Q: What is the target, and where is its site?

A: It is NrdR, a transcriptional repressor from Gammaproteobacteria. The site is a mostly helical surface in the latter part of the chain, mixing nonpolar, aromatic and charged side chains.

Q: Here is the target sequence: MYCPFCHAEETKVVDSRLVADGAQVRRRRECLECHERFTTFETAELIMPLIIKRDGRREPFHIDNLRSGMLRALEKRPVSVDDLEKAIISITEEIRRRGEREIDSQVVGELVMKELFRLDHVAYVRFASVYKRFKDVSDFRQTIDQMKNEDKEKS

And here is the starting design, a 93-residue minibinder: MDENLVKIMRKYVKKMSPEMKKFLKEKMKKVANASPEEARELLKELDEFFQEEGNDFGSVIAPAMYNFAQDPERFKEAVKIARELVKIIDELQ

This is the structural model for those sequences.
Amino acid sequence: MYCPFCHAEETKVVDSRLVADGAQVRRRRECLECHERFTTFETAELIMPLIIKRDGRREPFHIDNLRSGMLRALEKRPVSVDDLEKAIISITEEIRRRGEREIDSQVVGELVMKELFRLDHVAYVRFASVYKRFKDVSDFRQTIDQMKNEDKEKS
Amino acid sequence: MDENLVKIMRKYVKKMSPEMKKFLKEKMKKVANASPEEARELLKELDEFFQEEGNDFGSVIAPAMYNFAQDPERFKEAVKIARELVKIIDELQ
């Protein structure tokens, strides 16, 4: 690791400790040239890819948006929270297994549809009905919420 | 046509009463030949019917097709679904 003070190419580790319940490695480093000491933290980068939106924009993958969208598709359906969470883990693991830095939102939607088909066919149809328009789980949730509000206002 | 959607439609249409199948077929024939505006009205009527009958599948497919009929690019999907439902009902008779 380069020295942040003099940009020498070699620094040495003089101490290492596990911190944050083992989630991070704290290291003290010393530059071999200028002898300045500094601290670094090593954390596992659980990189979720950026989602390529329909319009070409990139945004971070947010698991809470995935969960919320699937909850909306499964509303009033006989599917346990445990089965929902297992499906979310399966989708997240498949996305990570691909190892891509960017993923088309259509791929995420297809993974969601695969899990919903297994979990509940009514939820699958509900999700599929709006998916092609927005190709994003967060957009699906918002679309369904807006439709319900419009129906209530008109009745 | 999405093969999973066809499997679902076949499964749930098979469970419908003869009266529900007849009503669905008549409405889907009209949707398949309707303008988008006419199709939306027919699908709203169909949704109301399935809501009153308490049919879970019908209460989802009618709003789904309504959403397709709101978008000119997606209206062809509503027509495809309507034609497939008619075909499924005919095959089960």

How are replacements in the binder assessed?

A: Every structure, and every verdict on whether binding rises, falls or holds, comes from computation rather than measurement. Each round modifies the template, meaning the best design so far, and is compared with it. The starting design has no reliably predicted position on the target. In what follows, residues numbered below 77 are the binder's, and the rest are the target's.

Q: The first round is K11T. What happens?

A: Computed binding stays about the same. Trading a long, charged lysine for a short threonine in the binder's first helix gives no lasting contact with the target. The starting design remains the template.

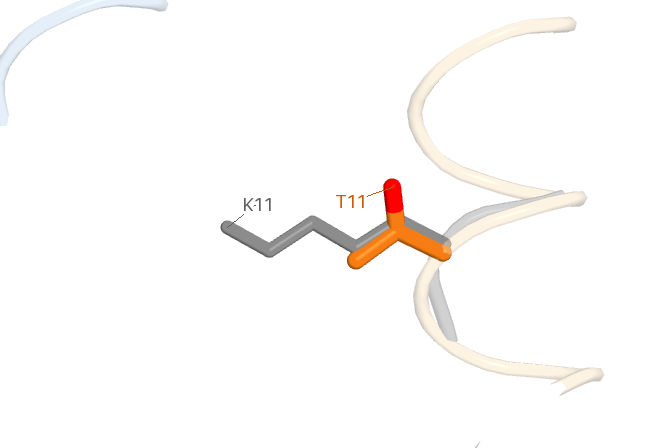
K11T, with the old binder laid onto the new pose and no target residue near enough to draw; close-ups show old side chains in gray, new ones in orange and target residues in blue. Here and below, any dashes link polar atoms that lie close in one sampled model; only those that persist from model to model count as bonds in the text.

Q: What about P63Q/F68Y, in the fourth helix?

A: Computed binding goes up, and this becomes the template. Y68 rests against the target's S129, while Q63 forms no persistent contact. Removing a proline may steady the helix, and tyrosine's hydroxyl may suit a partly polar surface, but their contributions cannot be separated.

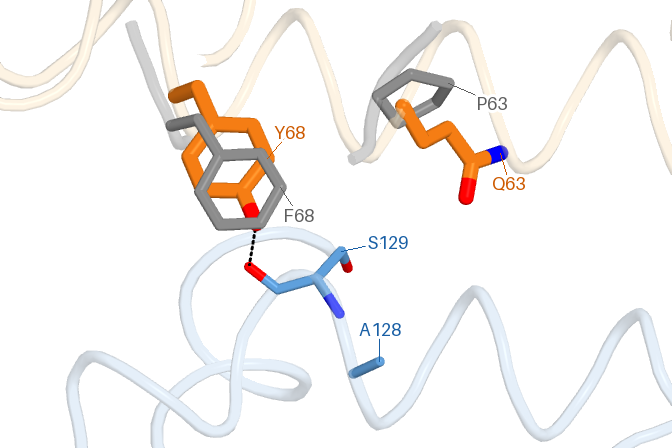
P63Q/F68Y, with target residues A128 and S129.

Q: How does N4V/V60D fare?

A: It sends computed binding sharply down, and the binder no longer has a dependable pose. In the template, N4 in the first helix lies against the target's F117 and Y124, and V60 in the fourth meets V122, V125 and R126. Putting a charged aspartate against valines is plausibly costly, though N4V may share the blame. Both are discarded.

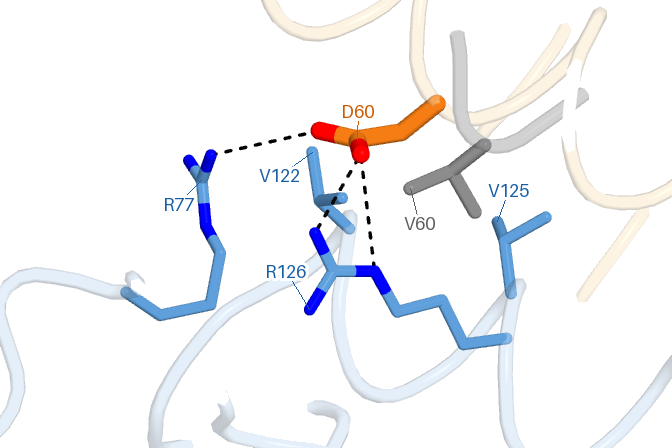
V60D, with target residues R77, V122, V125 and R126.

Q: And R74H, in the fifth helix?

A: Computed binding goes up, so H74 joins the template. Both the old and new side chains touch the target's R133, but histidine is mostly neutral, which probably relieves repulsion between arginines. The binder's N67 also gains hydrogen bonds to R133 and the backbone of S129.

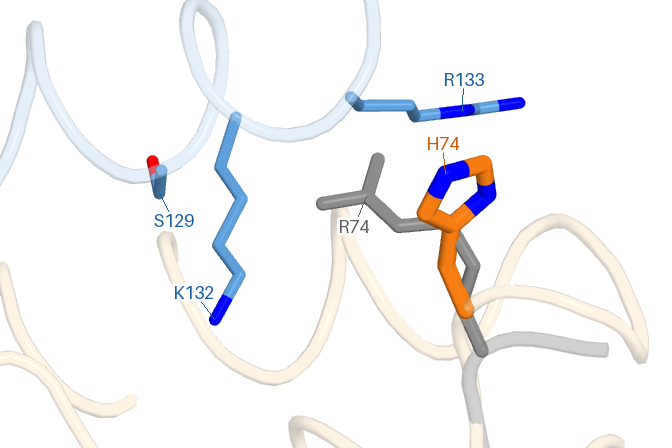
R74H, with target residues S129, K132 and R133.

Q: What does I8V/Y12H do in the first helix?

A: With this pair, computed binding goes down. I8 spans the target's F117, H121, Y124 and V125, whereas the shorter valine keeps only F117 and H121. H12 hydrogen-bonds to H121, which Y12 only grazes, but the binder's N4 loses Y124 and L5 loses V125. The new bond apparently cannot offset the poorer nonpolar fit, and the template stands.

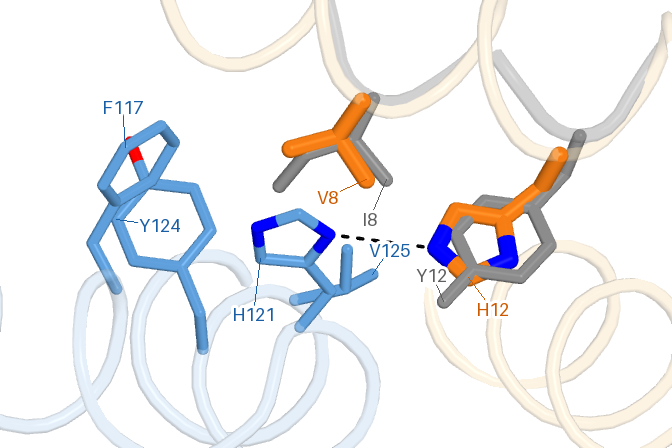
I8V/Y12H, with target residues F117, H121, Y124 and V125.

Q: Suppose the pair is I8V/N67S?

A: Computed binding goes down a long way. V8 again misses the target's Y124. In the fourth helix, S67 still hydrogen-bonds to R133 but loses asparagine's contact with M147 and its bond to the S129 backbone, which Y68 takes over. Shortening both side chains may loosen separate parts of the interface at once. Neither is kept.

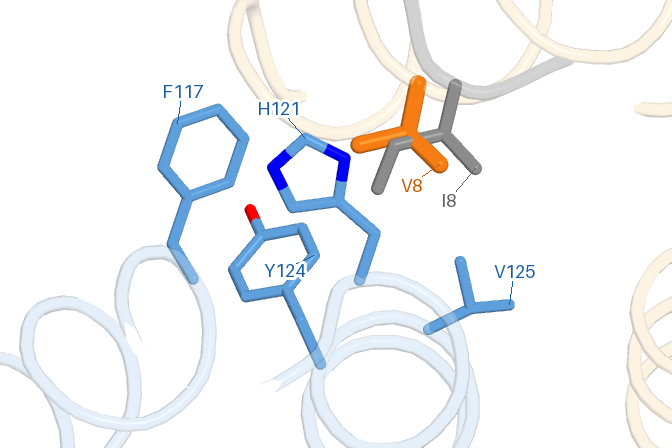
I8V, with target residues F117, H121, Y124 and V125.

Q: What comes of I8Y/Q70E?

A: There is a large drop in computed binding, and the pose becomes uncertain. Tyrosine may be too bulky for the space I8 fills between the target's F117 and V125. Q70, in the fourth helix, only skims R133 and E150, and a glutamate there could attract the former or repel the latter. The cause is unresolved, and the template is unchanged.

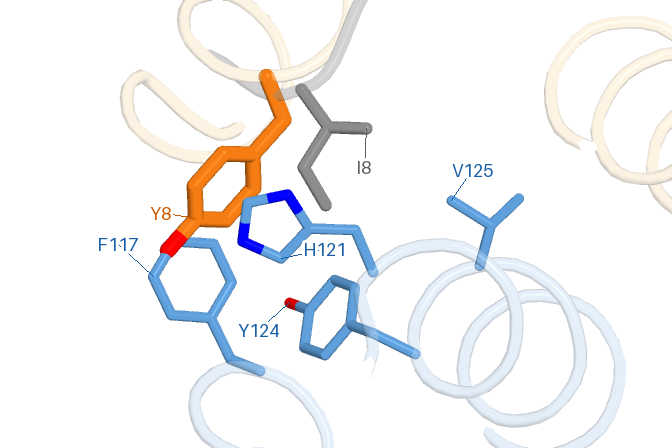
I8Y, with the variant laid onto the earlier design's pose beside target residues F117, H121, Y124 and V125.

Q: Where does N4R/Y12E/V60A lead?

A: Up goes computed binding, and all three enter the template. R4 keeps the target's F117 and Y124 and extends to K114. E12 gives up a faint touch on H121. A60 retains only V125, but the binder's D56 now meets V122, I61 meets V125, and N67 adds a hydrogen bond to S129, while L5 leaves V125. A smaller residue at 60 may let the fourth helix settle closer, though no replacement here is tested alone.

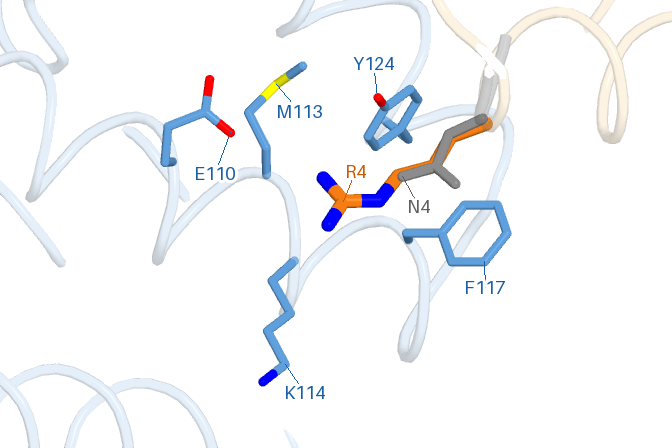
N4R, with target residues E110, M113, K114, F117 and Y124.

Q: Next is R4Q/K44R/Y68W. What is the result?

A: Computed binding goes down steeply. Q4 hydrogen-bonds to the target's Y124 but falls short of K114. In the third helix, R44 lacks lysine's salt bridge to D151. W68 bonds to the S129 backbone but loses tyrosine's contacts with K132 and R133. The binder's I8 and I61 also leave V125, although F57 reaches it. The losses are too scattered to assign to one replacement, and none is adopted.

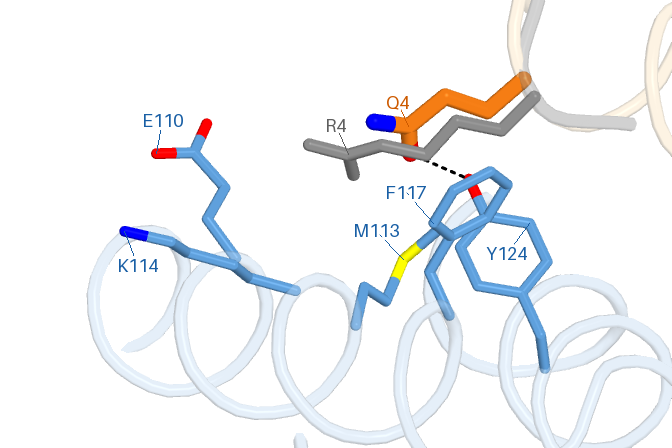
R4Q, with target residues E110, M113, K114, F117 and Y124.

Q: How about K44Y/A60M?

A: The pair takes computed binding far down, so the template stays. Y44 loses the salt bridge to the target's D151. M60 reaches V122, V125 and R126, but D56 loses V122, I61 loses V125, and N67 loses a bond to S129. Even though R4 gains a salt bridge to E110, the pattern suggests that methionine props the fourth helix away.

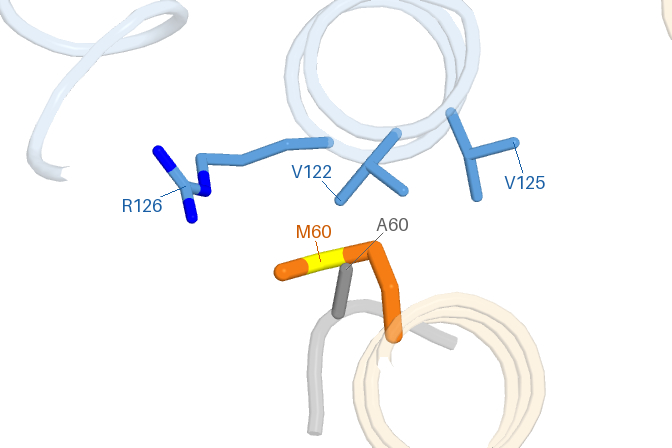
A60M, with target residues V122, V125 and R126.

Q: What follows from A64Y/N67E, both in the fourth helix?

A: Computed binding holds roughly level. Y64 covers the target's V125, A128 and S129, where alanine makes only slight contact. E67 replaces asparagine's hydrogen bonds with a salt bridge to R133. Elsewhere, R4 pairs with E110, while I61 loses V125 and Y68 loses S129. Gains and losses may cancel, and the pair is not carried forward.

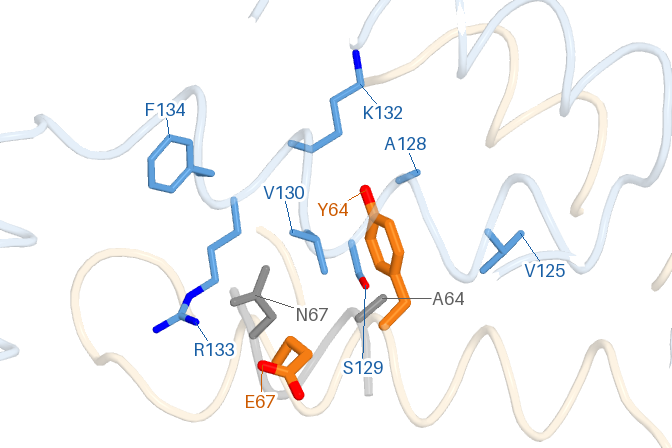
A64Y/N67E, with target residues including V125, A128, S129 and R133.

Q: And D47E, in the third helix?

A: It leaves computed binding essentially unchanged. D47 has no regular target contact, and the longer glutamate brings its negative charge near the target's D151, evidently at little cost. The template keeps D47.

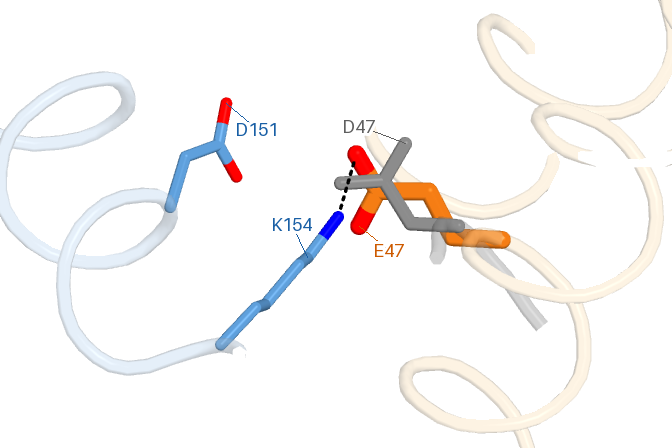
D47E, with target residues D151 and K154.

Q: What does A64F/Y68H give?

A: Computed binding is much the same. F64 lies across the target's V125, A128 and S129, but the smaller H68 keeps only S129, giving up K132 and R133. The binder's Q70 gains contact with R133 as I61 loses V125. This looks like another even trade, and the template stands.

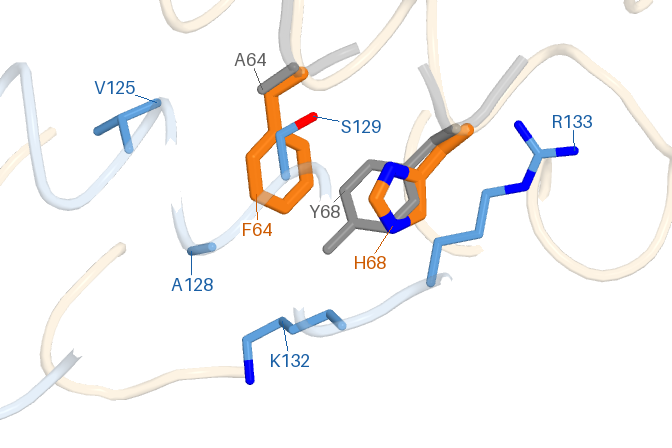
A64F/Y68H, with target residues V125, A128, S129, K132 and R133.

Q: What is the effect of K44G?

A: Computed binding hardly moves, and K44 stays. Glycine removes the salt bridge to the target's D151, but also the positive charge near K154, so the effects may balance. This suggests that losing that bridge does not by itself explain the earlier drops involving position 44.

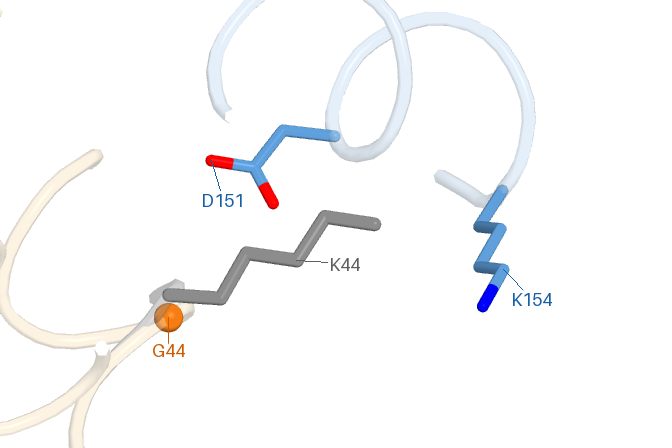
K44G, with target residues D151 and K154.

Q: And Q63K?

A: No appreciable change appears in computed binding. Lysine's long chain lies against the target's M147, which glutamine only brushes, but the added contact seems to be worth little. Q63 remains in the template.

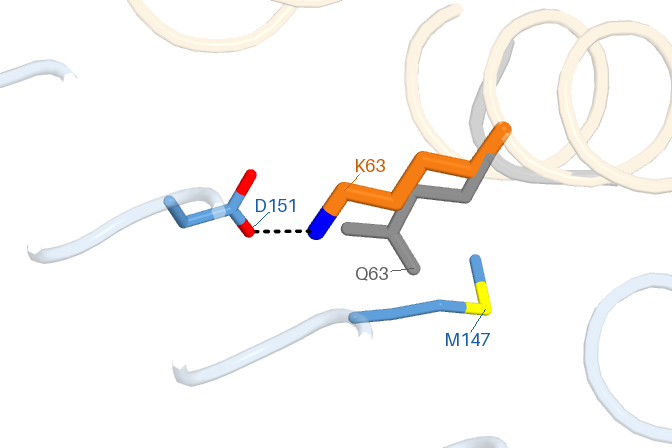
Q63K, with target residues M147 and D151.

Q: What happens with A64R?

A: Computed binding goes down heavily, and A64 is retained. Arginine touches the target's V125, A128 and S129, as the aromatic rings do. However, N67 loses hydrogen bonds to R133 and the S129 backbone, and the binder's D71 loses its salt bridge to R133. Since bulky rings are tolerated here, albeit with other replacements, the likelier problem is positive charge on a largely nonpolar patch near R133.

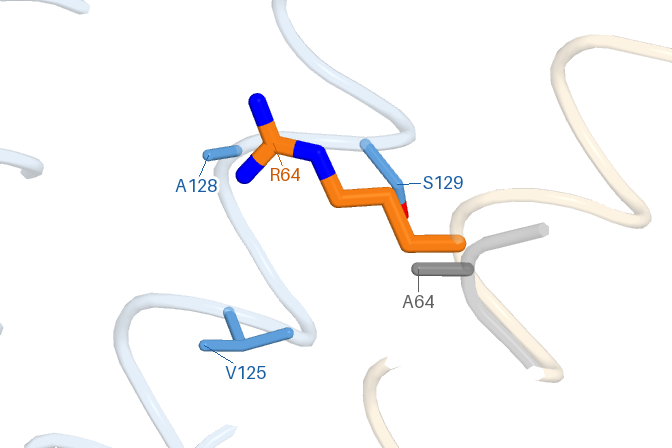
A64R, with target residues V125, A128 and S129.

Q: Which design is best overall?

A: It is the one carrying N4R/Y12E/V60A/P63Q/F68Y/R74H. Its computed binding is far above the start's, and its interface is confidently predicted.

Its sequence is: MDERLVKIMRKEVKKMSPEMKKFLKEKMKKVANASPEEARELLKELDEFFQEEGNDFGSAIAQAMYNYAQDPEHFKEAVKIARELVKIIDELQ

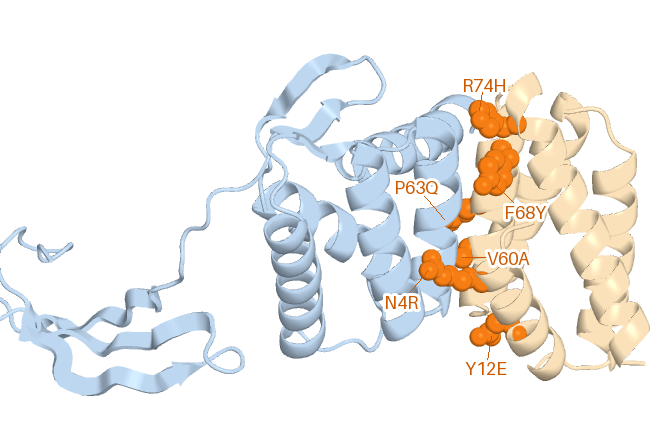
The whole final complex, with the target in pale blue, the binder in pale orange and side chains that differ from the start as orange spheres.

Q: What does this target want from a binder?

A: The predictions favor covering its nonpolar patch while supplying polar partners for S129 and R133. In the binder's first helix, that means a long side chain such as R4 along the target's F117 and Y124, and a medium-sized nonpolar one, I8, spanning F117 to V125. D2 adds a hydrogen bond to Y124.

In the fourth helix, they favor a small A60 beside a nonpolar I61 at the target's V125, with D56 pairing with R77. Around R133, they favor hydrogen bonding from N67, an aromatic Y68, an acidic D71 and a mostly neutral H74. The tested changes at 11 and 47, along with K44G and Q63K, matter little.

The clearest things to avoid are arginine at binder positions 64 and 74. The predictions also argue against valine or tyrosine at 8, aspartate or methionine at 60, and serine at 67, though these appear only in combined replacements.